# Side-chain requirements for a nanobody against a sigma factor

A surface that mixes charged and nonpolar groups poses a chemical problem: a binder must cover the nonpolar side chains without depriving nearby charges of water or a partner. The target here, a Sigma-70 family RNA polymerase sigma factor from Micromonosporaceae (possibly a single domain of it), presents such a surface on a mostly helical site.

Target sequence: MVTADAADPHSRPRFEEQQALTDLLAGLSDERREAFVVTQVLGLSYAEAAEVCECPVGTIRSRVARAREDLVTAMSHPAARVS

Starting nanobody: QVQLVESGGGLVQAGDSLRLSCAASGRTSSIQAVAWFRQAPGKEREFVAAIILSSGSTYYADSVRGRFTISKDNAKNTVNLRMNSLKSEDTAIYYCAASLLSARLLVRAERAYQYWGQGTQVTVSS

Co-folded model of the target and the binder:
């Protein structure tokens, strides 16, 4: 879960990072987005995510890994991020 | 960006019906579920109803089951909440919310919804 943080006033505001992340998430495939959001944003374990998403744990792991790769790619090429 | 706009709220008498609509605009293709939540003065916001867009499956809070109906209109890209047999305890601000998730076990949880409308007031007088 991304939350407000008072740790570093010189870093990019977390609110803007959260909005940018939401936009990037909308560009992912449905399965990768779901696996990523339930584990990384909502904080479910991979086992809990497997139950919620009704798929094997290994599938959750691979979807999260691929979602991370997709997000890194999208962040490196701003023109590829579609609002 | 997805933007949600509610309409259809108003002042009615107990026993009346109302129909709320939630219009979505922007990049709506990623939306997997839509829900209505409501908040009465002095109370926490509570789940009312939800629909998973791909399957059409619907979910209701016990307090509204049998009286409210959630449905989608694919042609208009809207989700509607028909509210029959309204009671004074239905008085609240009603919020439309949209989720990037289709997990049925999370459909009632506020934190599962990434986009929220500004709300529409429904007031039921006795």
């Amino acid at each position: 879960m991304v939350t407000a943080d008072a740790a570093d006033p010189h870093s990019r505001p977390r609110f803007e990072e959260q909005q940018a992340l939401t936009d990037l998430l909308a560009g992912l495939s449905d399965e990768r987005r779901e696996a990523f959001v339930v584990t990384q944003v909502l904080g479910l374990s991979y086992a809990e995510a497997a139950e919620v998403c009704e798929c094997p744990v290994g599938t959750i792991r691979s979807r999260v890994a691929r979602a991370r790769e997709d997000l890194v790619t999208a962040m490196s090429h701003p023109a590829a991020r579609v609002s | 960006q997805v933007q949600l706009v509610e309409s259809g709220g108003g002042l009615v008498q107990a026993g009346d019906s109302l129909r709320l609509s939630c219009a979505a605009s922007g990049r709506t293709s990623s939306i997997q579920a839509v829900a209505w939540f409501r908040q009465a003065p002095g109370k926490e916001r509570e789940f009312v109803a939800a629909i998973i867009l791909s399957s059409g499956s619907t979910y209701y809070a016990d307090s509204v089951r049998g009286r409210f109906t959630i449905s989608k209109d694919n042609a208009k890209n809207t989700v509607n909440l028909r509210m029959n047999s309204l009671k004074s305890e239905d008085t609240a601000i009603y919020y439309c919310a949209a989720s990037l998730l289709s997990a049925r076990l999370l459909v009632r949880a506020e934190r599962a919804y990434q986009y929220w409308g500004q709300g529409t007031q429904v007031t039921v007088s006795s």

All structures and binding effects described here are inferred by computation, not observed experimentally. Residues are numbered sequentially along each chain, without an antibody numbering scheme. Every mutation is in the binder, and each variant is built from and compared with the best design so far, initially the starting nanobody.

## Leucine 101 to phenylalanine, alanine 103 to tryptophan

According to the prediction, the Phe101/Trp103 variant binds far worse than the starting design. In the binder's CDR3 loop, Leu101 originally rests against target Glu34, Val37 and Val38, while the Ala103 backbone hydrogen-bonds to Glu34. The variant cannot be placed reliably on the target. Two added rings may crowd this patch, although their effects cannot be separated.

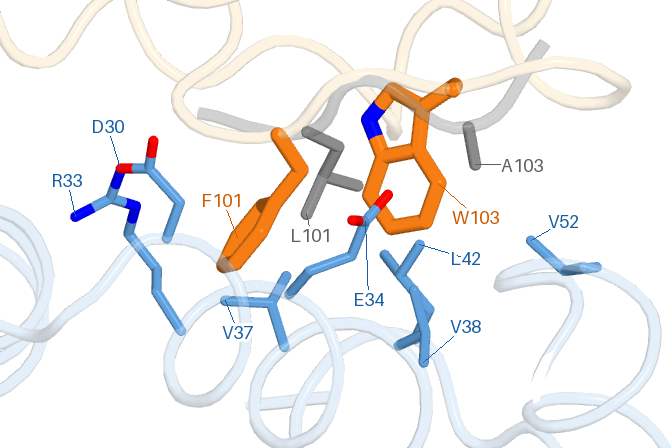
Leucine 101 to phenylalanine and alanine 103 to tryptophan, overlaid on the earlier pose near target Glu34, Val37 and Val38, with old side chains gray, new ones orange and target residues blue. The close-ups each come from a single predicted structure, whose polar contacts are dashed; the text follows the consensus of the predictions, so the two can differ.

## Leucine 100 to phenylalanine, alanine 103 to glutamine, leucine 106 to phenylalanine

The predicted effect of these three CDR3 mutations is a large reduction in target engagement. Beforehand, Leu100 contacts target Arg33, Ala103 bonds to Glu34 through its backbone, and Leu106 meets Val52. All three side chains grow, but without a dependable model of the complex the cause remains unknown.

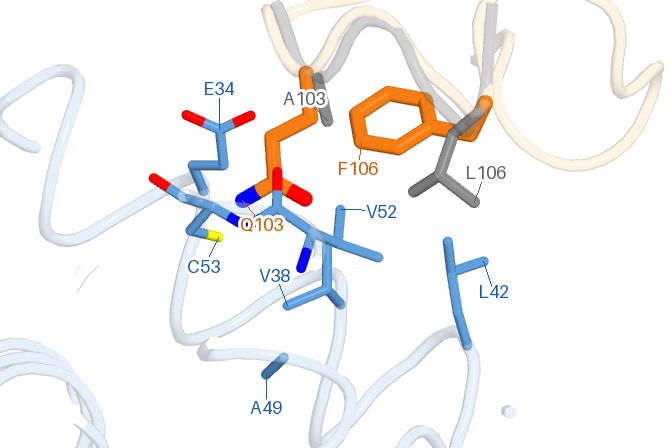
Leucine 106 to phenylalanine and alanine 103 to glutamine, overlaid on the earlier pose near target Glu34, Val38 and Val52.

## Leucine 100 to phenylalanine, serine 102 to arginine, tyrosine 115 to phenylalanine

Modelled engagement intensifies with these CDR3 mutations, and this variant becomes the best design so far. Where Leu100 reaches only target Arg33, Phe100 also covers Thr22 and Leu25. Binder Arg102 keeps the backbone hydrogen bond to target Glu34 and adds a salt bridge to Glu31. Phe115 retains the contact with target Thr22, and binder Arg27 gains a hydrogen bond to the target Asp23 backbone. Broader nonpolar coverage and charge pairing plausibly both contribute.

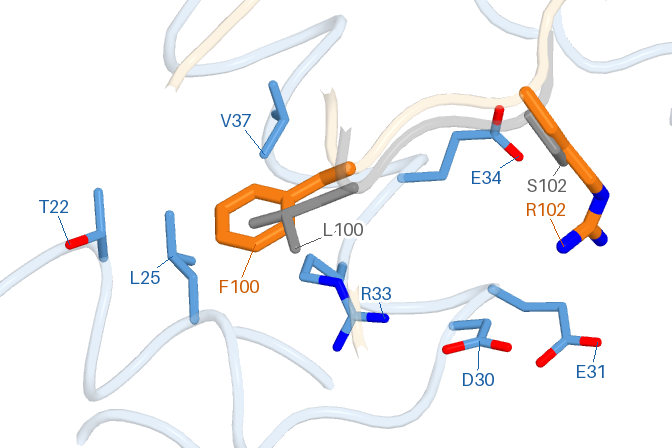
Leucine 100 to phenylalanine and serine 102 to arginine, with target Thr22, Leu25, Glu31, Arg33 and Glu34.

## Leucine 101 to tyrosine, alanine 112 to leucine

As a result of these CDR3 mutations, much predicted affinity is lost. Before the change, Leu101 sits against target Glu34, Val37 and Val38, and Ala112 only grazes Leu42. No credible binding mode emerges afterward. This second setback with a ring at binder position 101 suggests limited room there, although Leu112 could also be responsible.

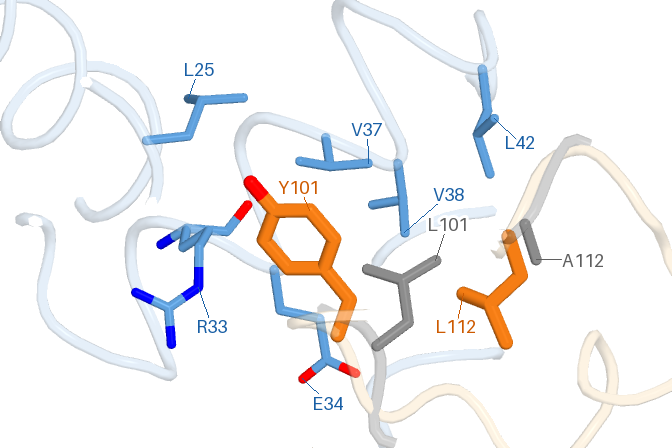
Leucine 101 to tyrosine and alanine 112 to leucine, overlaid on the earlier pose near target Val37, Val38 and Leu42.

## Serine 30 to leucine, leucine 106 to phenylalanine, phenylalanine 115 to valine

The Leu30/Phe106/Val115 variant is computed to be a much looser binder. In the parent, Ser30 of the CDR1 loop touches target Ala26 and hydrogen-bonds through its backbone to Arg33, while Leu106 and Phe115 contact target Val52 and Thr22, respectively. The mutations alter widely spread parts of the interface, and the uncertain placement implicates none individually.

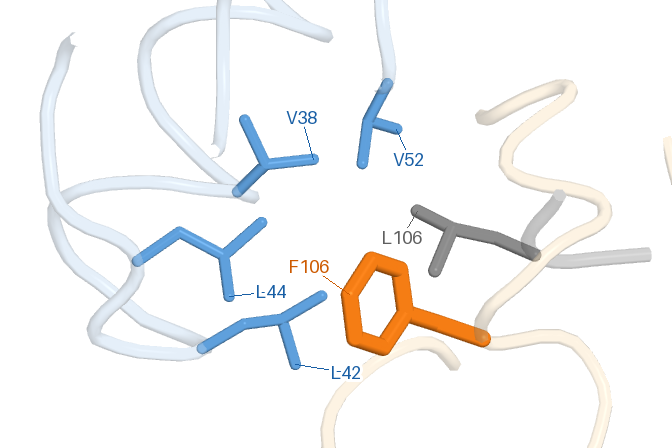
Leucine 106 to phenylalanine, with target Val38, Leu42, Leu44 and Val52.

## Serine 30 to glutamine, arginine 102 to glycine, arginine 104 to isoleucine

This variant is expected to associate far less readily than the best design so far, and its position is unresolved. Besides changing Ser30 beside target Ala26 and Arg33, it removes the CDR3 arginines that form salt bridges with target Glu31 and Glu54. Losing positive charge opposite these acids is a plausible cause, as is the loop flexibility that glycine introduces.

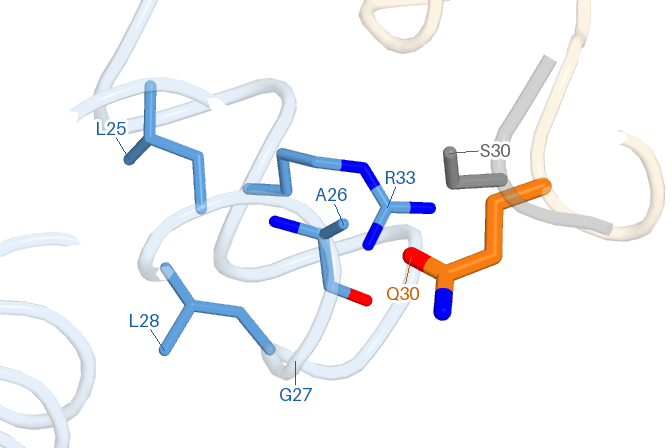
Serine 30 to glutamine, overlaid on the earlier pose near target Ala26, Gly27 and Arg33.

## Alanine 103 to methionine, leucine 106 to aspartate, phenylalanine 115 to leucine

According to the prediction, the Met103/Asp106/Leu115 variant binds far worse, with no trustworthy bound structure. In the parent, Ala103 bonds to target Glu34 and, like Leu106, touches Val52, while Phe115 lies against target Thr22. Aspartate brings a negative charge to a nonpolar patch flanked by acids, which is probably costly, though the other mutations may contribute.

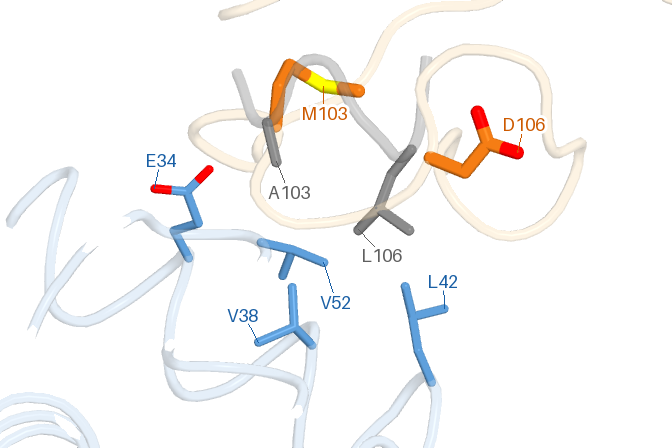
Alanine 103 to methionine and leucine 106 to aspartate, overlaid on the earlier pose near target Glu34, Val38 and Val52.

## Glutamine 32 to alanine, phenylalanine 100 to tryptophan, leucine 105 to alanine

Predicted engagement with these mutations is comparable to that of the best design so far, which is retained. Trp100 keeps the phenylalanine's contacts and extends to target Ala26 and Val37. However, Ala32 in CDR1 loses the hydrogen bond to target Asp30, Ala105 scarcely reaches target Val52, and binder Arg27 and Ser30 lose their hydrogen bonds to the target. The larger ring appears to fit, with any benefit perhaps offset by these losses.

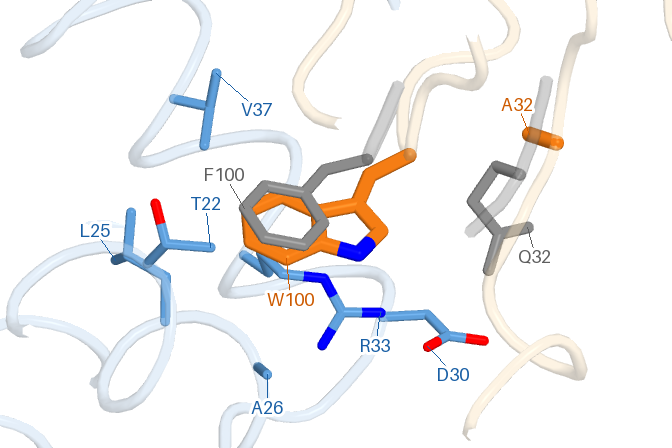
Phenylalanine 100 to tryptophan and glutamine 32 to alanine, with target Thr22, Leu25, Asp30, Arg33 and Val37.

## Glutamine 32 to lysine, phenylalanine 115 to tyrosine

The Lys32/Tyr115 variant's modelled engagement fades sharply. Lys32 replaces a hydrogen bond to target Asp30 with a salt bridge, but also approaches the positive charge of target Arg33. Tyr115 keeps the contact with target Thr22, and its hydroxyl finds no partner. Binder Arg27 and Ser30 lose their hydrogen bonds to target Asp23 and Arg33. In this setting, repulsion and lost bonds may outweigh the new ion pair.

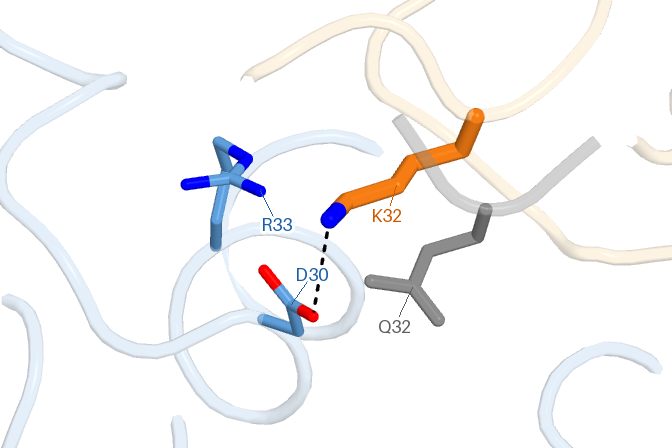
Glutamine 32 to lysine, with target Asp30 and Arg33.

## Arginine 27 to phenylalanine, arginine 102 to threonine, leucine 106 to phenylalanine

These mutations cost a large share of the predicted affinity and leave the binder's placement doubtful. In the parent, Arg27 of CDR1 bonds to the target Asp23 backbone and touches Ala26, Arg102 pairs with target Glu31, and Leu106 contacts target Val52. Again two positive charges are removed opposite an acidic surface, so the effect of Phe106 cannot be read separately.

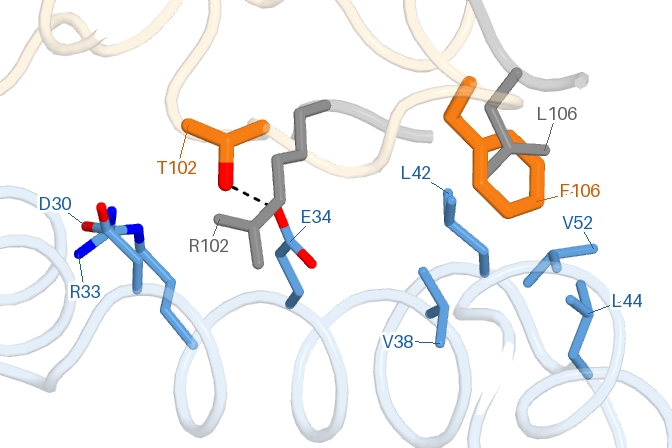
Leucine 106 to phenylalanine and arginine 102 to threonine, with target Glu34, Val38, Leu42 and Val52.

## Leucine 101 to glycine, arginine 104 to threonine, leucine 106 to arginine

This CDR3 variant is predicted to be a far looser binder, without a well-defined pose. Gly101 gives up the side chain that covers target Val37 and Val38, Thr104 cannot keep the salt bridge to target Glu54, and Arg106 puts a charge where leucine meets target Val52. Each change could plausibly weaken the interface.

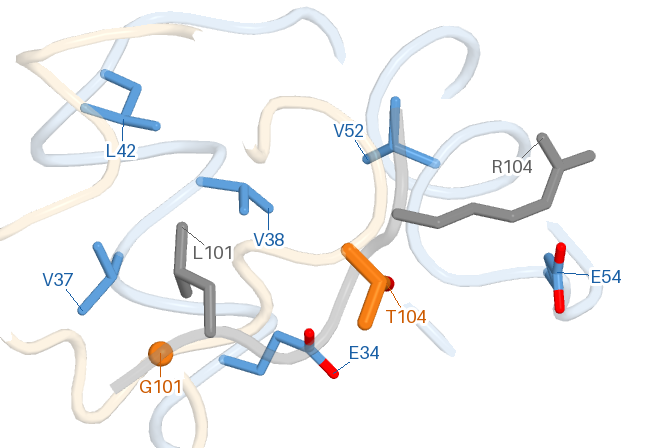
Leucine 101 to glycine and arginine 104 to threonine, overlaid on the earlier pose near target Val37, Val38 and Glu54.

## Arginine 104 to phenylalanine, arginine 111 to lysine

The Phe104/Lys111 variant is expected to associate much less readily, and no reliable complex is obtained. In the parent's CDR3, Arg104 pairs with target Glu54 and Arg111 lies against target Leu42. Phenylalanine removes the charge, whereas lysine keeps it but lacks arginine's flat guanidinium group. Either difference could matter.

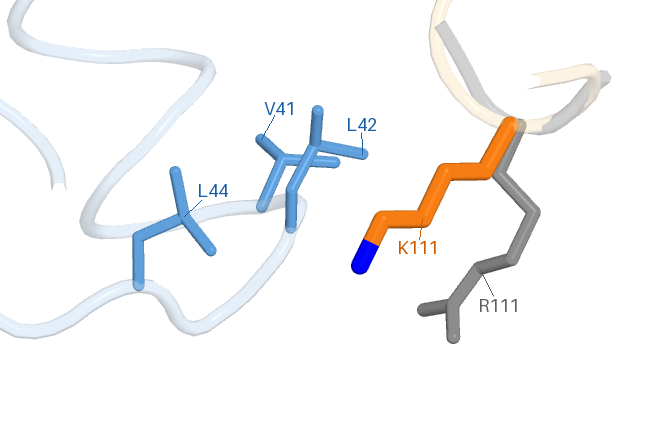
Arginine 111 to lysine, with target Val41, Leu42 and Leu44.

## Arginine 27 to histidine, phenylalanine 100 to leucine, leucine 105 to proline

According to the prediction, the His27/Leu100/Pro105 variant binds far worse. His27 loses arginine's hydrogen bond and only brushes target Asp23 and Ala26. Leu100 keeps target Arg33 but releases Thr22 and Leu25, and Pro105 makes little contact with target Val52. The binder shifts, and Ser30 loses its bond to target Arg33. New links from binder Val2 to target Gln19 and binder Arg102 to target Asp30 apparently do not compensate.

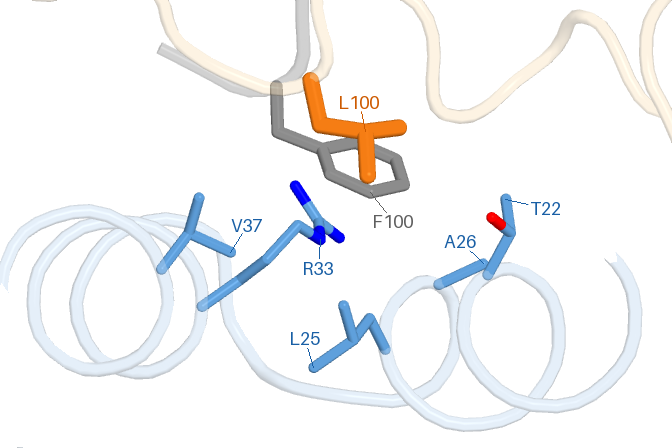
Phenylalanine 100 to leucine, with target Thr22, Leu25 and Arg33.

## Alanine 103 to glutamine, leucine 105 to lysine, leucine 106 to phenylalanine

These CDR3 mutations improve predicted engagement, and the variant becomes the best design so far. Gln103 hydrogen-bonds to both target Glu34 and the Val52 backbone, while Lys105 preserves leucine's contact with Val52. Phe106 moves from Val52 onto target Val38, Leu42 and Leu44, and binder Leu101 now also reaches Leu42. Fuller nonpolar coverage may outweigh the loss of bonds from binder Arg27 to target Asp23 and binder Arg102 to target Glu31 and Glu34.

Gln103 and Phe106 also appear together in an earlier, much poorer variant. Their value therefore seems to depend on other binder residues, possibly Arg102 or Lys105.

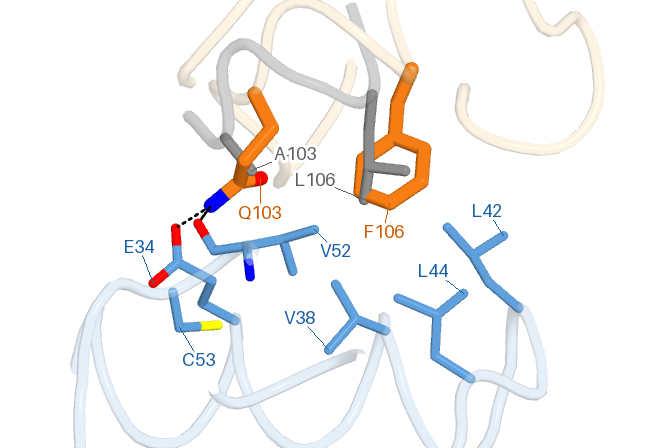
Leucine 106 to phenylalanine and alanine 103 to glutamine, with target Glu34, Val38, Leu42, Leu44 and Val52.

## Glutamine 32 to lysine, phenylalanine 115 to tyrosine

On the updated design, the Lys32/Tyr115 pair strengthens modelled engagement, and both mutations are carried forward. Gln32 now only skims target Asp30 and Arg33, so lysine gains the Asp30 salt bridge without sacrificing a hydrogen bond, though it remains near Arg33. Tyr115 keeps its contact with target Thr22 and this time hydrogen-bonds to Asp23. The reversal from the earlier result suggests that the remodelled CDR3 positions these polar groups more favorably.

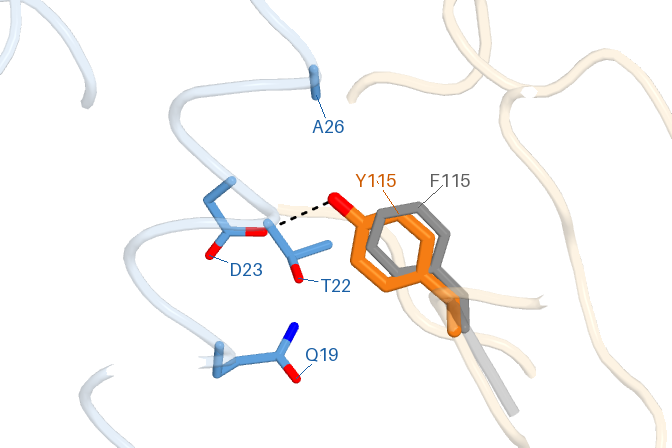
Phenylalanine 115 to tyrosine, with target Gln19, Thr22 and Asp23.

## Leucine 101 to glutamate, phenylalanine 106 to tyrosine, arginine 111 to histidine

As a result of these CDR3 mutations, predicted affinity falls steeply and the binding mode becomes uncertain. All three original residues contact target Leu42, with Arg111 also bonding to its backbone. Glu101 would place an acid against target Val37 and Val38 and beside Glu34. Tyr106 adds a hydroxyl to the same nonpolar patch, and His111 may be too short to keep the bond.

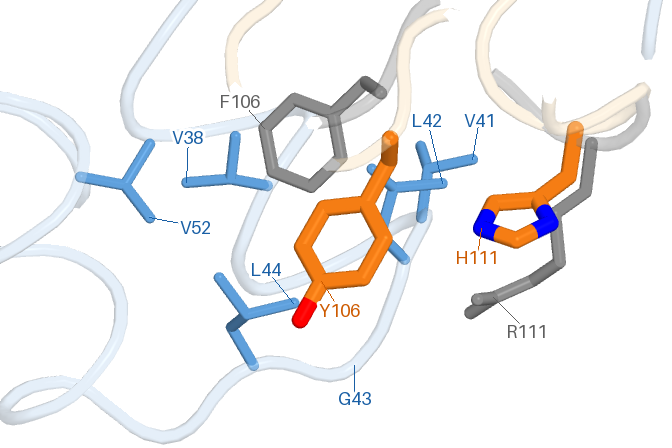
Phenylalanine 106 to tyrosine and arginine 111 to histidine, overlaid on the earlier pose near target Val38, Leu42 and Val52.

## Serine 30 to valine, tyrosine 115 to methionine

The Val30/Met115 variant is computed to bind about as tightly as the best design so far, and is not adopted. Val30 keeps the contact with target Ala26 and adds Arg33, while binder Arg27 gains a hydrogen bond to the Ala26 backbone. Met115 loses the bond to target Asp23 and hardly meets Thr22. The gains in CDR1 may balance the losses in CDR3.

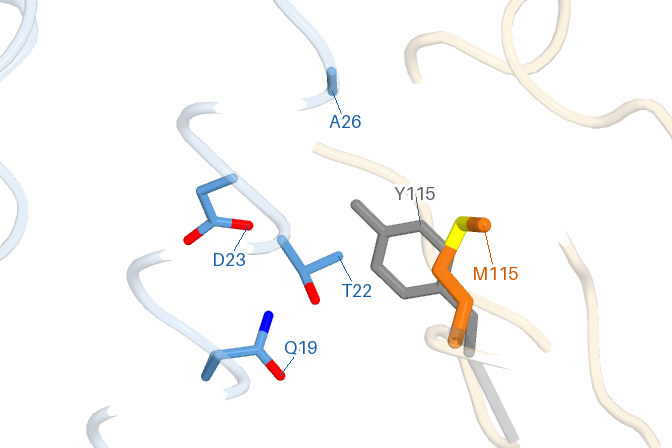
Tyrosine 115 to methionine, with target Thr22, Asp23 and Ala26.

## Lysine 32 to glutamine, phenylalanine 106 to leucine

The Gln32/Leu106 variant is expected to associate less readily, so neither reversion is kept. Gln32 trades the salt bridge to target Asp30 for a hydrogen bond, and Leu106 only grazes target Val38, Leu42 and Val52, which the ring covers. Binder Tyr115 also loses its bond to target Asp23. New contacts, including a salt bridge from binder Lys105 to target Glu51, seem insufficient to compensate.

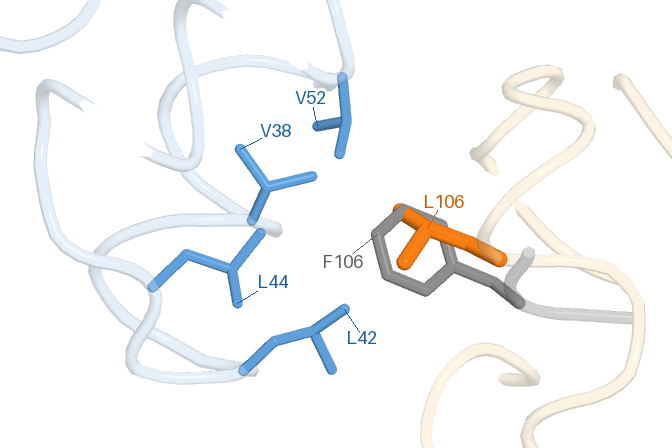
Phenylalanine 106 to leucine, with target Val38, Leu42, Leu44 and Val52.

## The resulting design

The best design overall carries Lys32, Phe100, Arg102, Gln103, Lys105 and Phe106, with the original Tyr115 restored. It is predicted to bind far better than the starting nanobody, and its interface is modelled with confidence.

Final sequence: QVQLVESGGGLVQAGDSLRLSCAASGRTSSIKAVAWFRQAPGKEREFVAAIILSSGSTYYADSVRGRFTISKDNAKNTVNLRMNSLKSEDTAIYYCAASFLRQRKFVRAERAYQYWGQGTQVTVSS

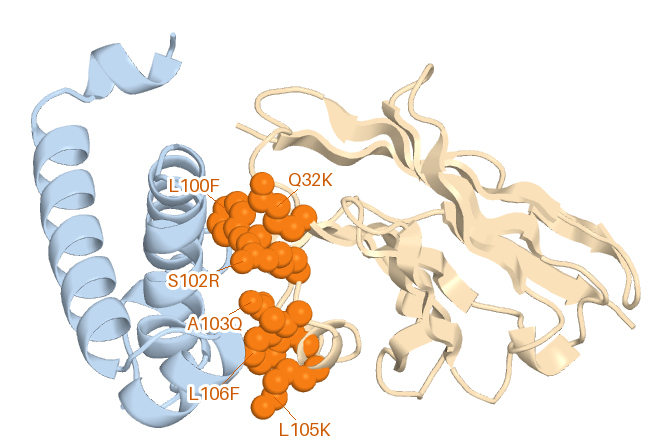
The whole final complex, with the target pale blue, the binder pale orange and side chains that differ from the start as orange spheres.

## What the predictions favor

The predictions favor nonpolar CDR3 side chains over two target patches. An aromatic ring at binder position 100 spans target Thr22, Leu25, Ala26 and Arg33. Binder Leu101 and Phe106 together cover target Val37, Val38, Leu42 and Val52, with Arg111 alongside, bonding to the Leu42 backbone.

Around these patches, the models favor positive charges and hydrogen-bond donors facing the target's acids. Binder Lys32 pairs with target Asp30, binder Arg102 and Gln103 engage target Glu34, and binder Tyr115 bonds to target Asp23 while resting on Thr22.

The changes to avoid are replacing binder Leu101, putting a charge at position 106, and removing the arginines at 27, 102, 104 or 111. Every variant containing one of these is predicted to bind far worse, although each also carries other mutations. Even the favored residues depend on context: Lys32, Gln103 and Phe106 accompany predicted gains only in certain combinations, so they are best evaluated together with the rest of the interface.